Changes to a minibinder against a Tat pathway signal sequence domain protein

The target was a Tat pathway signal sequence domain protein from Micromonosporaceae.

Target sequence: MTIDLSGPPPSGPPGFSRRHLLVSAACGLAGGVAGTWAVIRFRVPGPPDVDAATVAAVEAARVTERFVDLPTPGPSATVIVGRSGRCTVTVGATIVYGSSTDDVLSQGGAVAFELTGANARPPSLAGAGRSFLSVSGVEHPYTVTQSFTATTVIDGLRPGRTTFTAKYRADGNAPVPVFFSHRTIHVSTLGSR

Starting binder sequence: MSEKEKKELLDELKEIHEEIMDILEALVEKNQEDSEIINELFLAIQVAGRDYQRAKKAIRNAS

Co-folded model of the target and the binder:
Amino acid sequence: MTIDLSGPPPSGPPGFSRRHLLVSAACGLAGGVAGTWAVIRFRVPGPPDVDAATVAAVEAARVTERFVDLPTPGPSATVIVGRSGRCTVTVGATIVYGSSTDDVLSQGGAVAFELTGANARPPSLAGAGRSFLSVSGVEHPYTVTQSFTATTVIDGLRPGRTTFTAKYRADGNAPVPVFFSHRTIHVSTLGSR
Amino acid sequence: MSEKEKKELLDELKEIHEEIMDILEALVEKNQEDSEIINELFLAIQVAGRDYQRAKKAIRNAS
């Protein structure tokens, strides 16, 4: 027996306002991205010391042990690491998950980043962002939309052109995927010159 | 019902569930621009997950 998704007329009021969730995400991400872009635009042309990118598309992630690409790879940011060998990296996304059982359930997702170029490092839990829900005894399925970011300082880098690429996974024990959207990365070098 | 029969049914149920997830995920991808449809698809995914878990329990508990 399939669930009929086409039947009812559209729109009653949603239980939670999407506007509240979207405003929180937009304020954090828009402020960081806009400030970064303004700095880049006013510099003399040359390799960037700050970069950022966003992937808007809603894409599914499955539970895996490794951080992987989603169907649309990235986002990615490329900077020239300076003599300090340090960068600030912010990753984030909007995630949709929820409860799909009347037993104890956990569902969530994580984002990490991979380095390529002058520095090569696989994605790792250090500096990873997570959004996670653990609930019990819920009789009716529901969804949760959350936005999250994580910022870390990464050090010990060799000077040179380095690309940071966001990678994702779902976490938890639910038999359904989570969805990521508005996936972001922002990287800035630390220390001038 | 034998343990072998239960395992075969659980394997079949898992395949059906994964096909349903693939269909619903494809519908999310195709409806990126329609927030009401996408939100209903997100809920349908959670409902299908619950139905899968209930069916698993029913098979495991069959005598």
């Amino acid at each position: 027996m399939t669930i009929d998704l086409s039947g009812p007329p559209p729109s009653g009021p949603p239980g939670f306002s999407r506007r509240h969730l979207l405003v929180s995400a937009a304020c954090g991400l828009a402020g960081g991205v806009a400030g970064t872009w303004a700095v880049i635009r006013f510099r003399v042309p040359g390799p960037p010391d700050v970069d950022a990118a966003t992937v808007a598309a809603v894409e599914a992630a499955r539970v895996t042990e490794r951080f992987v690409d989603l169907p649309t790879p990235g986002p990615s940011a490329t900077v020239i690491v300076g003599r300090s060998g340090r960068c600030t990296v912010t990753v984030g996304a909007t995630i949709v998950y929820g409860s799909s059982t009347d037993d104890v359930l956990s569902q969530g997702g994580a984002v990490a980043f991979e380095l390529t170029g002058a520095n090569a490092r696989p994605p790792s839990l250090a500096g990873a962002g997570r959004s996670f829900l653990s609930v019990s005894g819920v009789e009716h399925p529901y969804t949760v939309t959350q936005s999250f970011t994580a910022t870390t300082v990464i050090d010990g880098l060799r000077p040179g052109r380095t690309t940071f690429t966001a990678k994702y996974r779902a976490d938890g024990n639910a038999p359904v995927p989570v969805f990521f959207s508005h996936r972001t990365i922002h990287v800035s070098t630390l220390g001038s010159r | 019902m034998s343990e072998k029969e239960k395992k075969e049914l659980l394997d079949e149920l898992k395949e059906i569930h994964e096909e349903i997830m693939d269909i619903l995920e494809a519908l999310v991808e195709k409806n990126q621009e329609d927030s009401e449809i996408i939100n209903e698809l997100f809920l349908a995914i959670q409902v299908a997950g619950r139905d899968y878990q209930r069916a698993k329990k029913a098979i495991r508990n069959a005598s």

All structures and binding effects described here were predicted by computation, and none was measured in an experiment.

The first candidate carried Ile45Val in the binder's second helix, where isoleucine lay against the target's Val176 and Phe179. It came out ahead in the prediction and became the current lead. Valine kept both contacts and added target Pro177, while binder Leu43 reached target Thr143. Trimming one carbon may have let the helix settle closer to this nonpolar patch.

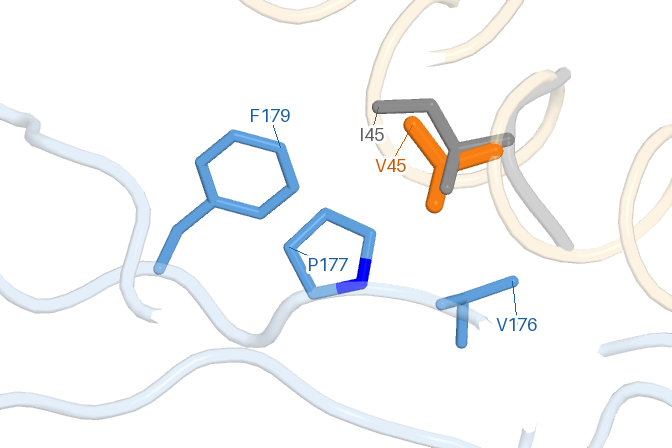
Ile45Val, with the old side chain in gray, the new one in orange and target Val176, Pro177 and Phe179 in blue. These views use one predicted model apiece and draw its polar contacts as dashes; the description keeps to bonds found in a majority of the models.

The next candidate combined Glu25Leu in the first helix with Phe42Met in the second. Glu25 had touched target Ala60, Pro177 and Phe179 and formed a salt bridge with Arg62, while Phe42 had covered target Val58, Val96 and Phe179. The pair was expected to reduce affinity greatly and was dropped. Leucine lost the salt bridge, methionine lost Val58, and binder Glu29 now lay near the like-charged target Glu59. Either change could have been responsible.

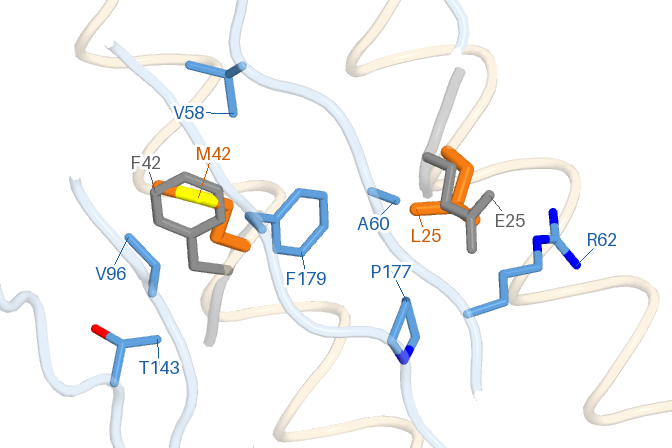
Glu25Leu and Phe42Met among target Val58, Ala60, Arg62, Val96 and Phe179.

Gln32Glu and Arg50His were tried together. Gln32, in the binder's loop, had touched target Ala57 and Val58 and hydrogen-bonded to the latter's backbone. Arg50, in the second helix, had rested on target Ser100 and Pro141, bonding backbone to backbone with Ser100. This candidate came out far behind in the prediction and could not be placed reliably on the target. The charged glutamate side chain cannot donate a hydrogen bond and histidine lacks arginine's reach, either of which might have mattered.

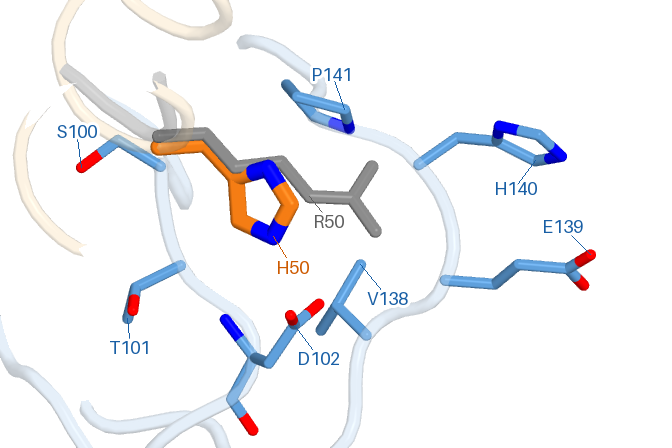
Arg50His, overlaid on the current lead's pose, near target Ser100, Thr101, Asp102 and Pro141.

Glu18Val altered a first-helix residue with no steady target contact, and the accompanying Val45Ala shortened the side chain facing target Val176, Pro177 and Phe179. A large reduction in affinity was expected, so the current lead stayed. No dependable binding arrangement emerged. Alanine may have been too small for a space that valine suited, although its effect could not be separated from the loss of Glu18.

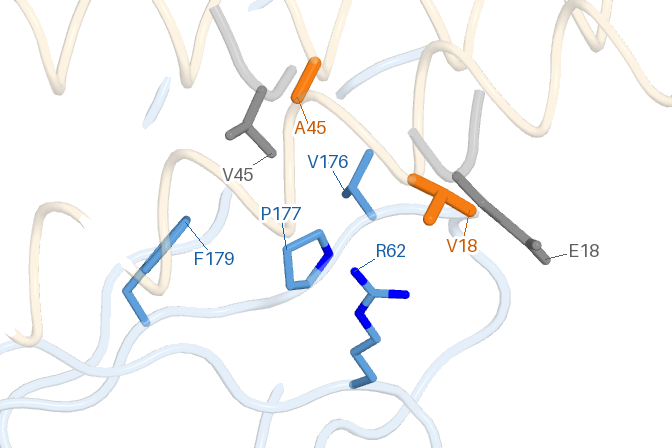
Val45Ala and Glu18Val, overlaid on the current lead's pose, with target Arg62, Val176, Pro177 and Phe179.

Glu25Leu was then made alone, replacing the glutamate that paired with target Arg62 and touched Ala60, Pro177 and Phe179. In the prediction it fell far behind the current lead. The binder's placement was uncertain, which suggested that this particular sequence relied on the salt bridge to hold its position.

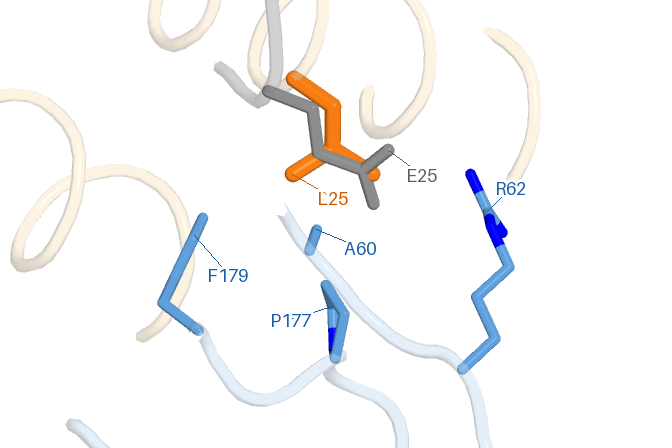
Glu25Leu beside target Ala60, Arg62, Pro177 and Phe179.

The following candidate paired His17Phe in the first helix with Lys57Arg in the second. His17 had hydrogen-bonded to the backbone of target Pro175, and Lys57 had only just reached target Asp103. This pair came out behind in the prediction and was left out. Phenylalanine lay against target Pro175 and Val176, and arginine formed salt bridges with target Asp102 and Asp103. The added contacts perhaps failed to repay the loss of histidine's hydrogen bond.

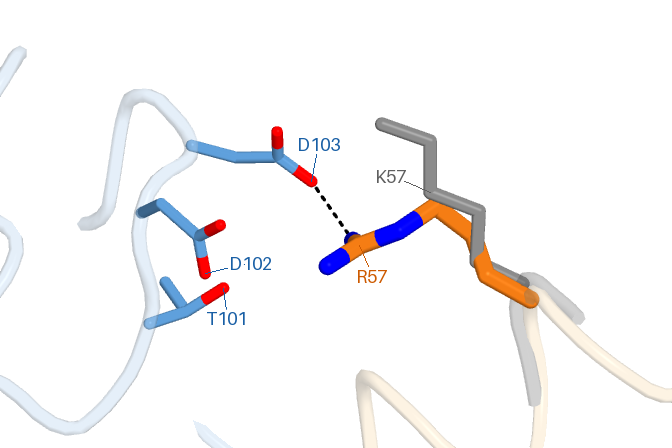
Lys57Arg near target Thr101, Asp102 and Asp103.

Glu18Gln removed a charge, with little difference in shape, from a binder residue that had no regular partner on the target. The change was expected to reduce affinity sharply and was not kept. Glutamine only grazed target Arg62. Binder Gln46 lost its packing against target Ser100 and its hydrogen bond to Gln107, and binder Leu43 left target Thr143. Glu18 may have attracted Arg62 from a distance, but its local contacts did not explain so large an effect.

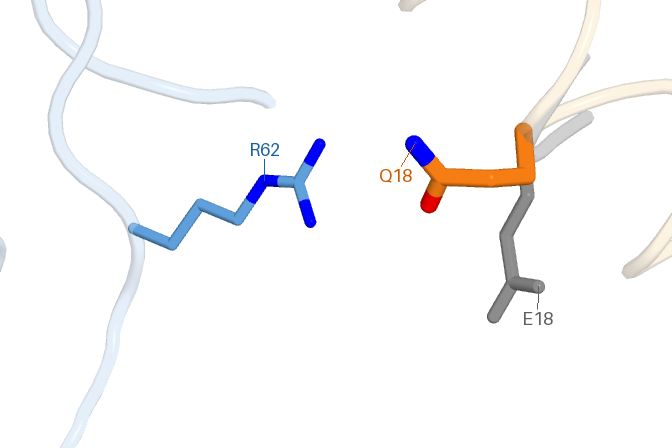
Glu18Gln beside target Arg62.

Gln46Arg and Arg50Ser changed two residues about a turn apart on the second helix. Gln46 had lain along target Gly98, Ser99 and Ser100, hydrogen-bonding to the Ser100 backbone and to Gln107, and Arg50 had touched target Ser100 and Pro141. The candidate came out behind in the prediction. Arg46 kept the Gln107 bond and spread to target Tyr97, Tyr142, Thr143 and Val176, but Ser50 lost Pro141 and the backbone bond to Ser100, and binder Leu43 lost target Pro141 and Tyr142. The longer side chain at 46 may have displaced useful packing, while serine was probably too short to reach the proline.

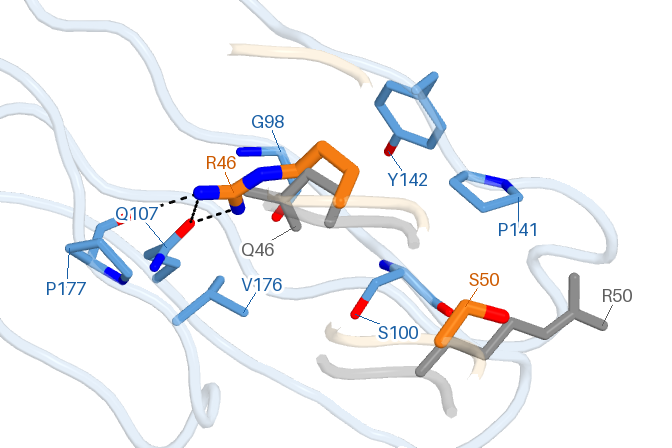
Gln46Arg and Arg50Ser among target Gly98, Ser100, Gln107, Pro141 and Tyr142.

Lys14Trp and Met21Ile both altered the first helix. Lys14 had made no lasting target contact, and Met21 had touched target Val176 and Pro177. Together the changes were expected to enhance affinity, and both joined Ile45Val in the current lead. Tryptophan merely brushed target Pro175, and isoleucine retained only Pro177, so the contacts offered no clear explanation. A less flexible side chain at position 21 might have helped, but neither change was tested alone.

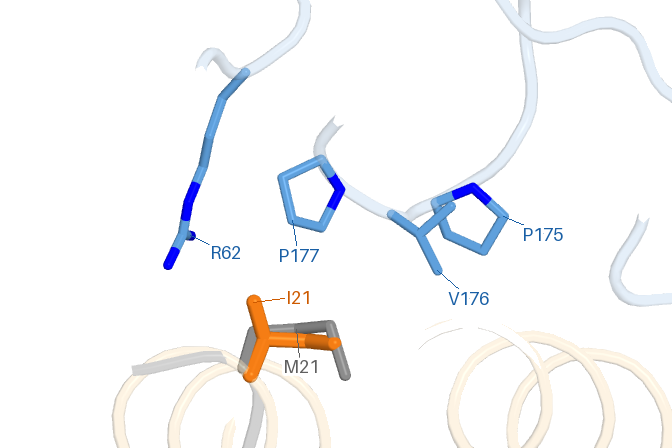
Met21Ile with target Arg62, Pro175, Val176 and Pro177.

On the lead now carrying Trp14, Ile21 and Val45, Glu25Ile was combined with Gln53Phe. Glu25 still paired with target Arg62, and Gln53, in the second helix, touched target Leu105 and Pro175. The candidate came out about level in the prediction and was not adopted. Isoleucine kept the nonpolar contacts without the salt bridge, and phenylalanine exchanged Leu105 for target Thr101. Packing at position 25 may have been enough in this setting.

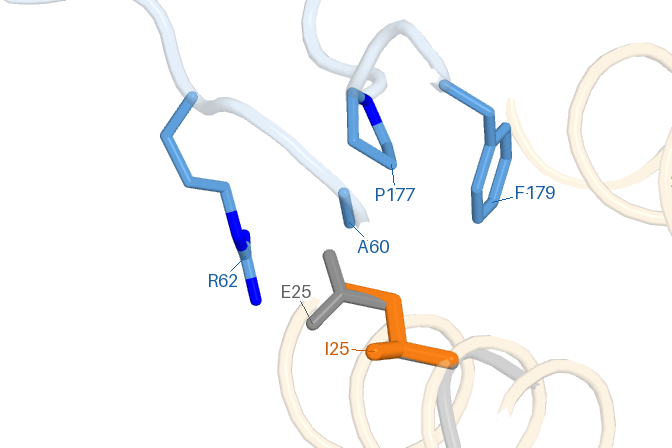
Glu25Ile beside target Ala60, Arg62, Pro177 and Phe179.

Gln53Ile and Lys57His replaced, respectively, the neighbor of target Leu105 and Pro175 and the salt-bridge partner of target Asp103. Affinity was expected to stay about the same, and the current lead stood. Isoleucine added target Thr101, while histidine scarcely reached Asp103. Either both changes mattered little or their effects offset one another.

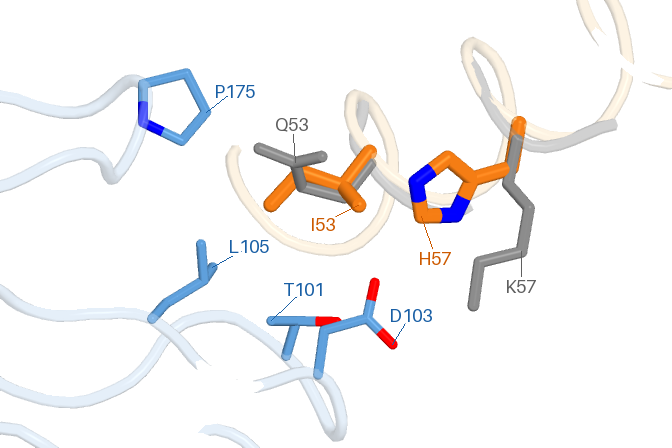
Gln53Ile and Lys57His with target Thr101, Asp103, Leu105 and Pro175.

Asp22Glu lengthened a first-helix partner of target Arg62, while Gln46Trp replaced the glutamine bonded to target Ser100 and Gln107. The prediction put this candidate roughly even with the current lead, which was retained. Glu22 made only marginal contact with Arg62. Tryptophan covered target Val96, Tyr97, Gly98, Val176 and Phe179 and hydrogen-bonded to Thr143, so its broad ring may have made up for the lost polar interactions.

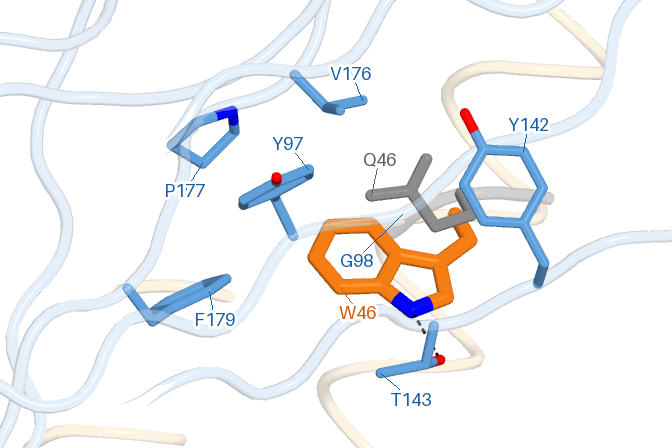
Gln46Trp among target Tyr97, Gly98, Thr143, Val176 and Phe179.

Glu25Leu was tried alone on this lead too, again removing a partner of target Arg62. This time it was expected to leave affinity essentially unchanged, and it was not carried forward. Leucine held on to target Ala60, Pro177 and Phe179, although binder Ile38 lost target Val58. Because the same change had been very costly before Lys14Trp and Met21Ile, that pair appeared to have made the salt bridge dispensable.

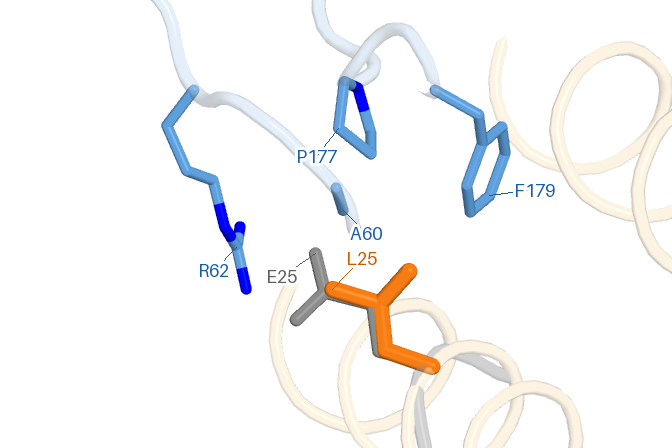
Glu25Leu, with the old binder overlaid on the new pose, near target Ala60, Arg62, Pro177 and Phe179.

His17Tyr and Gln46Asp altered two residues that hydrogen-bonded to the target's backbone, at Pro175 and Ser100 respectively. The candidate came out far behind in the prediction, with no trustworthy placement. Aspartate is shorter than glutamine and lacks its donor group, and tyrosine is bulkier than histidine, so both bonds may have been disrupted.

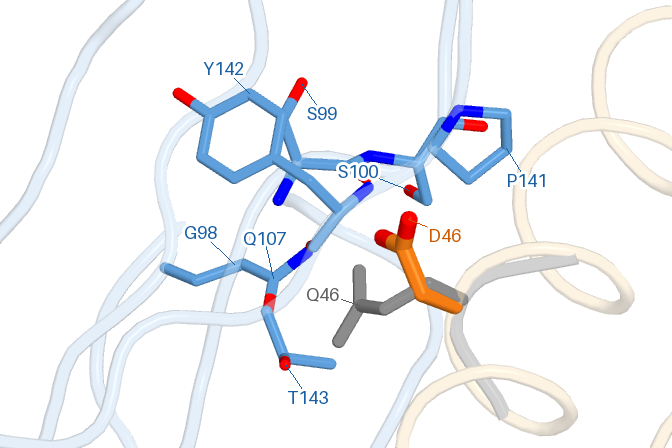
Gln46Asp, overlaid on the current lead's pose, near target Gly98, Ser99, Ser100 and Gln107.

Gln53Met changed the side chain lying against target Leu105 and Pro175. No appreciable shift in affinity was expected, and Gln53 stayed. Methionine touched the same two residues, which suggested that the glutamine amide contributed little there.

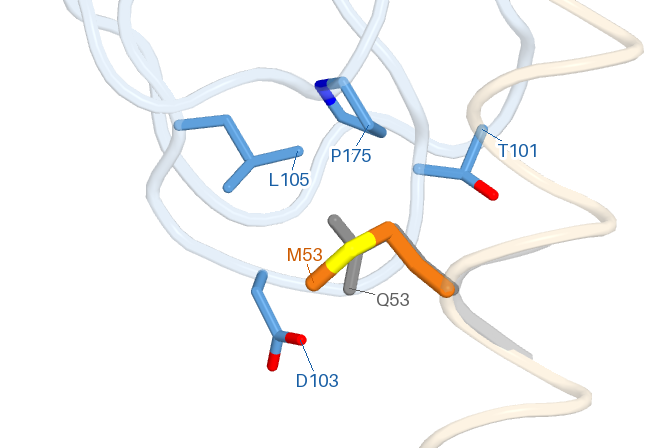
Gln53Met with target Thr101, Asp103, Leu105 and Pro175.

Gln32Asp and Gln46Ser shortened two glutamines, one contacting target Ala57 and Val58, the other target Gly98 through Ser100 and Gln107. The pair came out behind in the prediction and was set aside. Aspartate touched only Val58, without the hydrogen bond, and serine bonded instead to the backbone of target Tyr142. Binder Arg50 also lost its backbone bond to Ser100. The shorter side chains probably could not span the original distances.

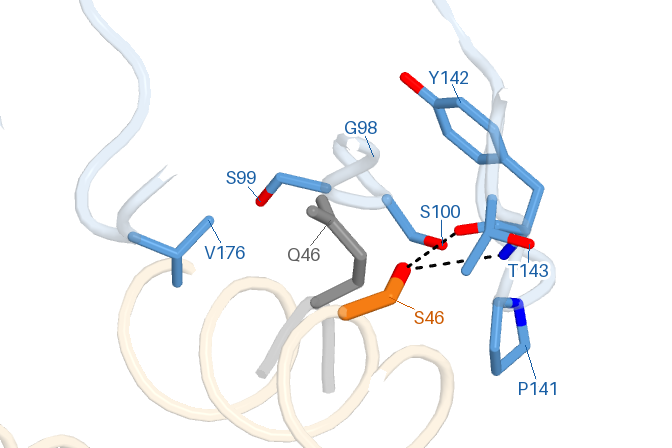
Gln46Ser near target Gly98, Ser99, Ser100 and Tyr142.

The best design overall carried Lys14Trp, Met21Ile and Ile45Val. It came out ahead of the starting binder in the prediction, with a confidently modelled interface.

Final binder sequence: MSEKEKKELLDELWEIHEEIIDILEALVEKNQEDSEIINELFLAVQVAGRDYQRAKKAIRNAS

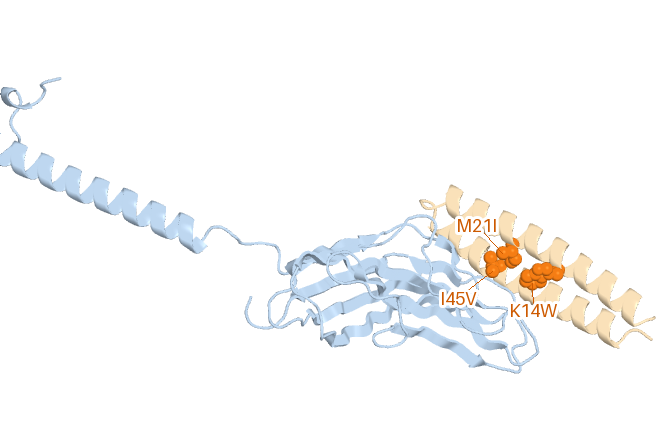
The final complex, with the target in pale blue, the binder in pale orange and the changed side chains as orange spheres.

The predictions favored a binder that covered target Val58, Val96, Val176, Pro177 and Phe179 with nonpolar side chains, supplied by Ile21, Val28, Ile38, Phe42 and Val45. Valine was preferred to isoleucine at position 45, and Ile21 was favored together with Trp14. Binder Leu43 and Val47 extended the packing around target Pro141. Around this core, the favored designs kept hydrogen bonds from His17, Gln32, Gln46 and Arg50 to the target's backbone, acidic residues at positions 18, 22 and 25 near target Arg62, and basic ones at 54 and 57 opposite target Asp102 and Asp103.

Binder position 53 tolerated several nonpolar side chains, whereas position 25 did so only once Trp14 and Ile21 were present. The predictions argued against neutralizing Glu18 and, on the evidence of paired changes only, against alanine at 45, phenylalanine or tyrosine at 17, acids at 32, shorter residues at 50, and aspartate, serine or arginine at 46.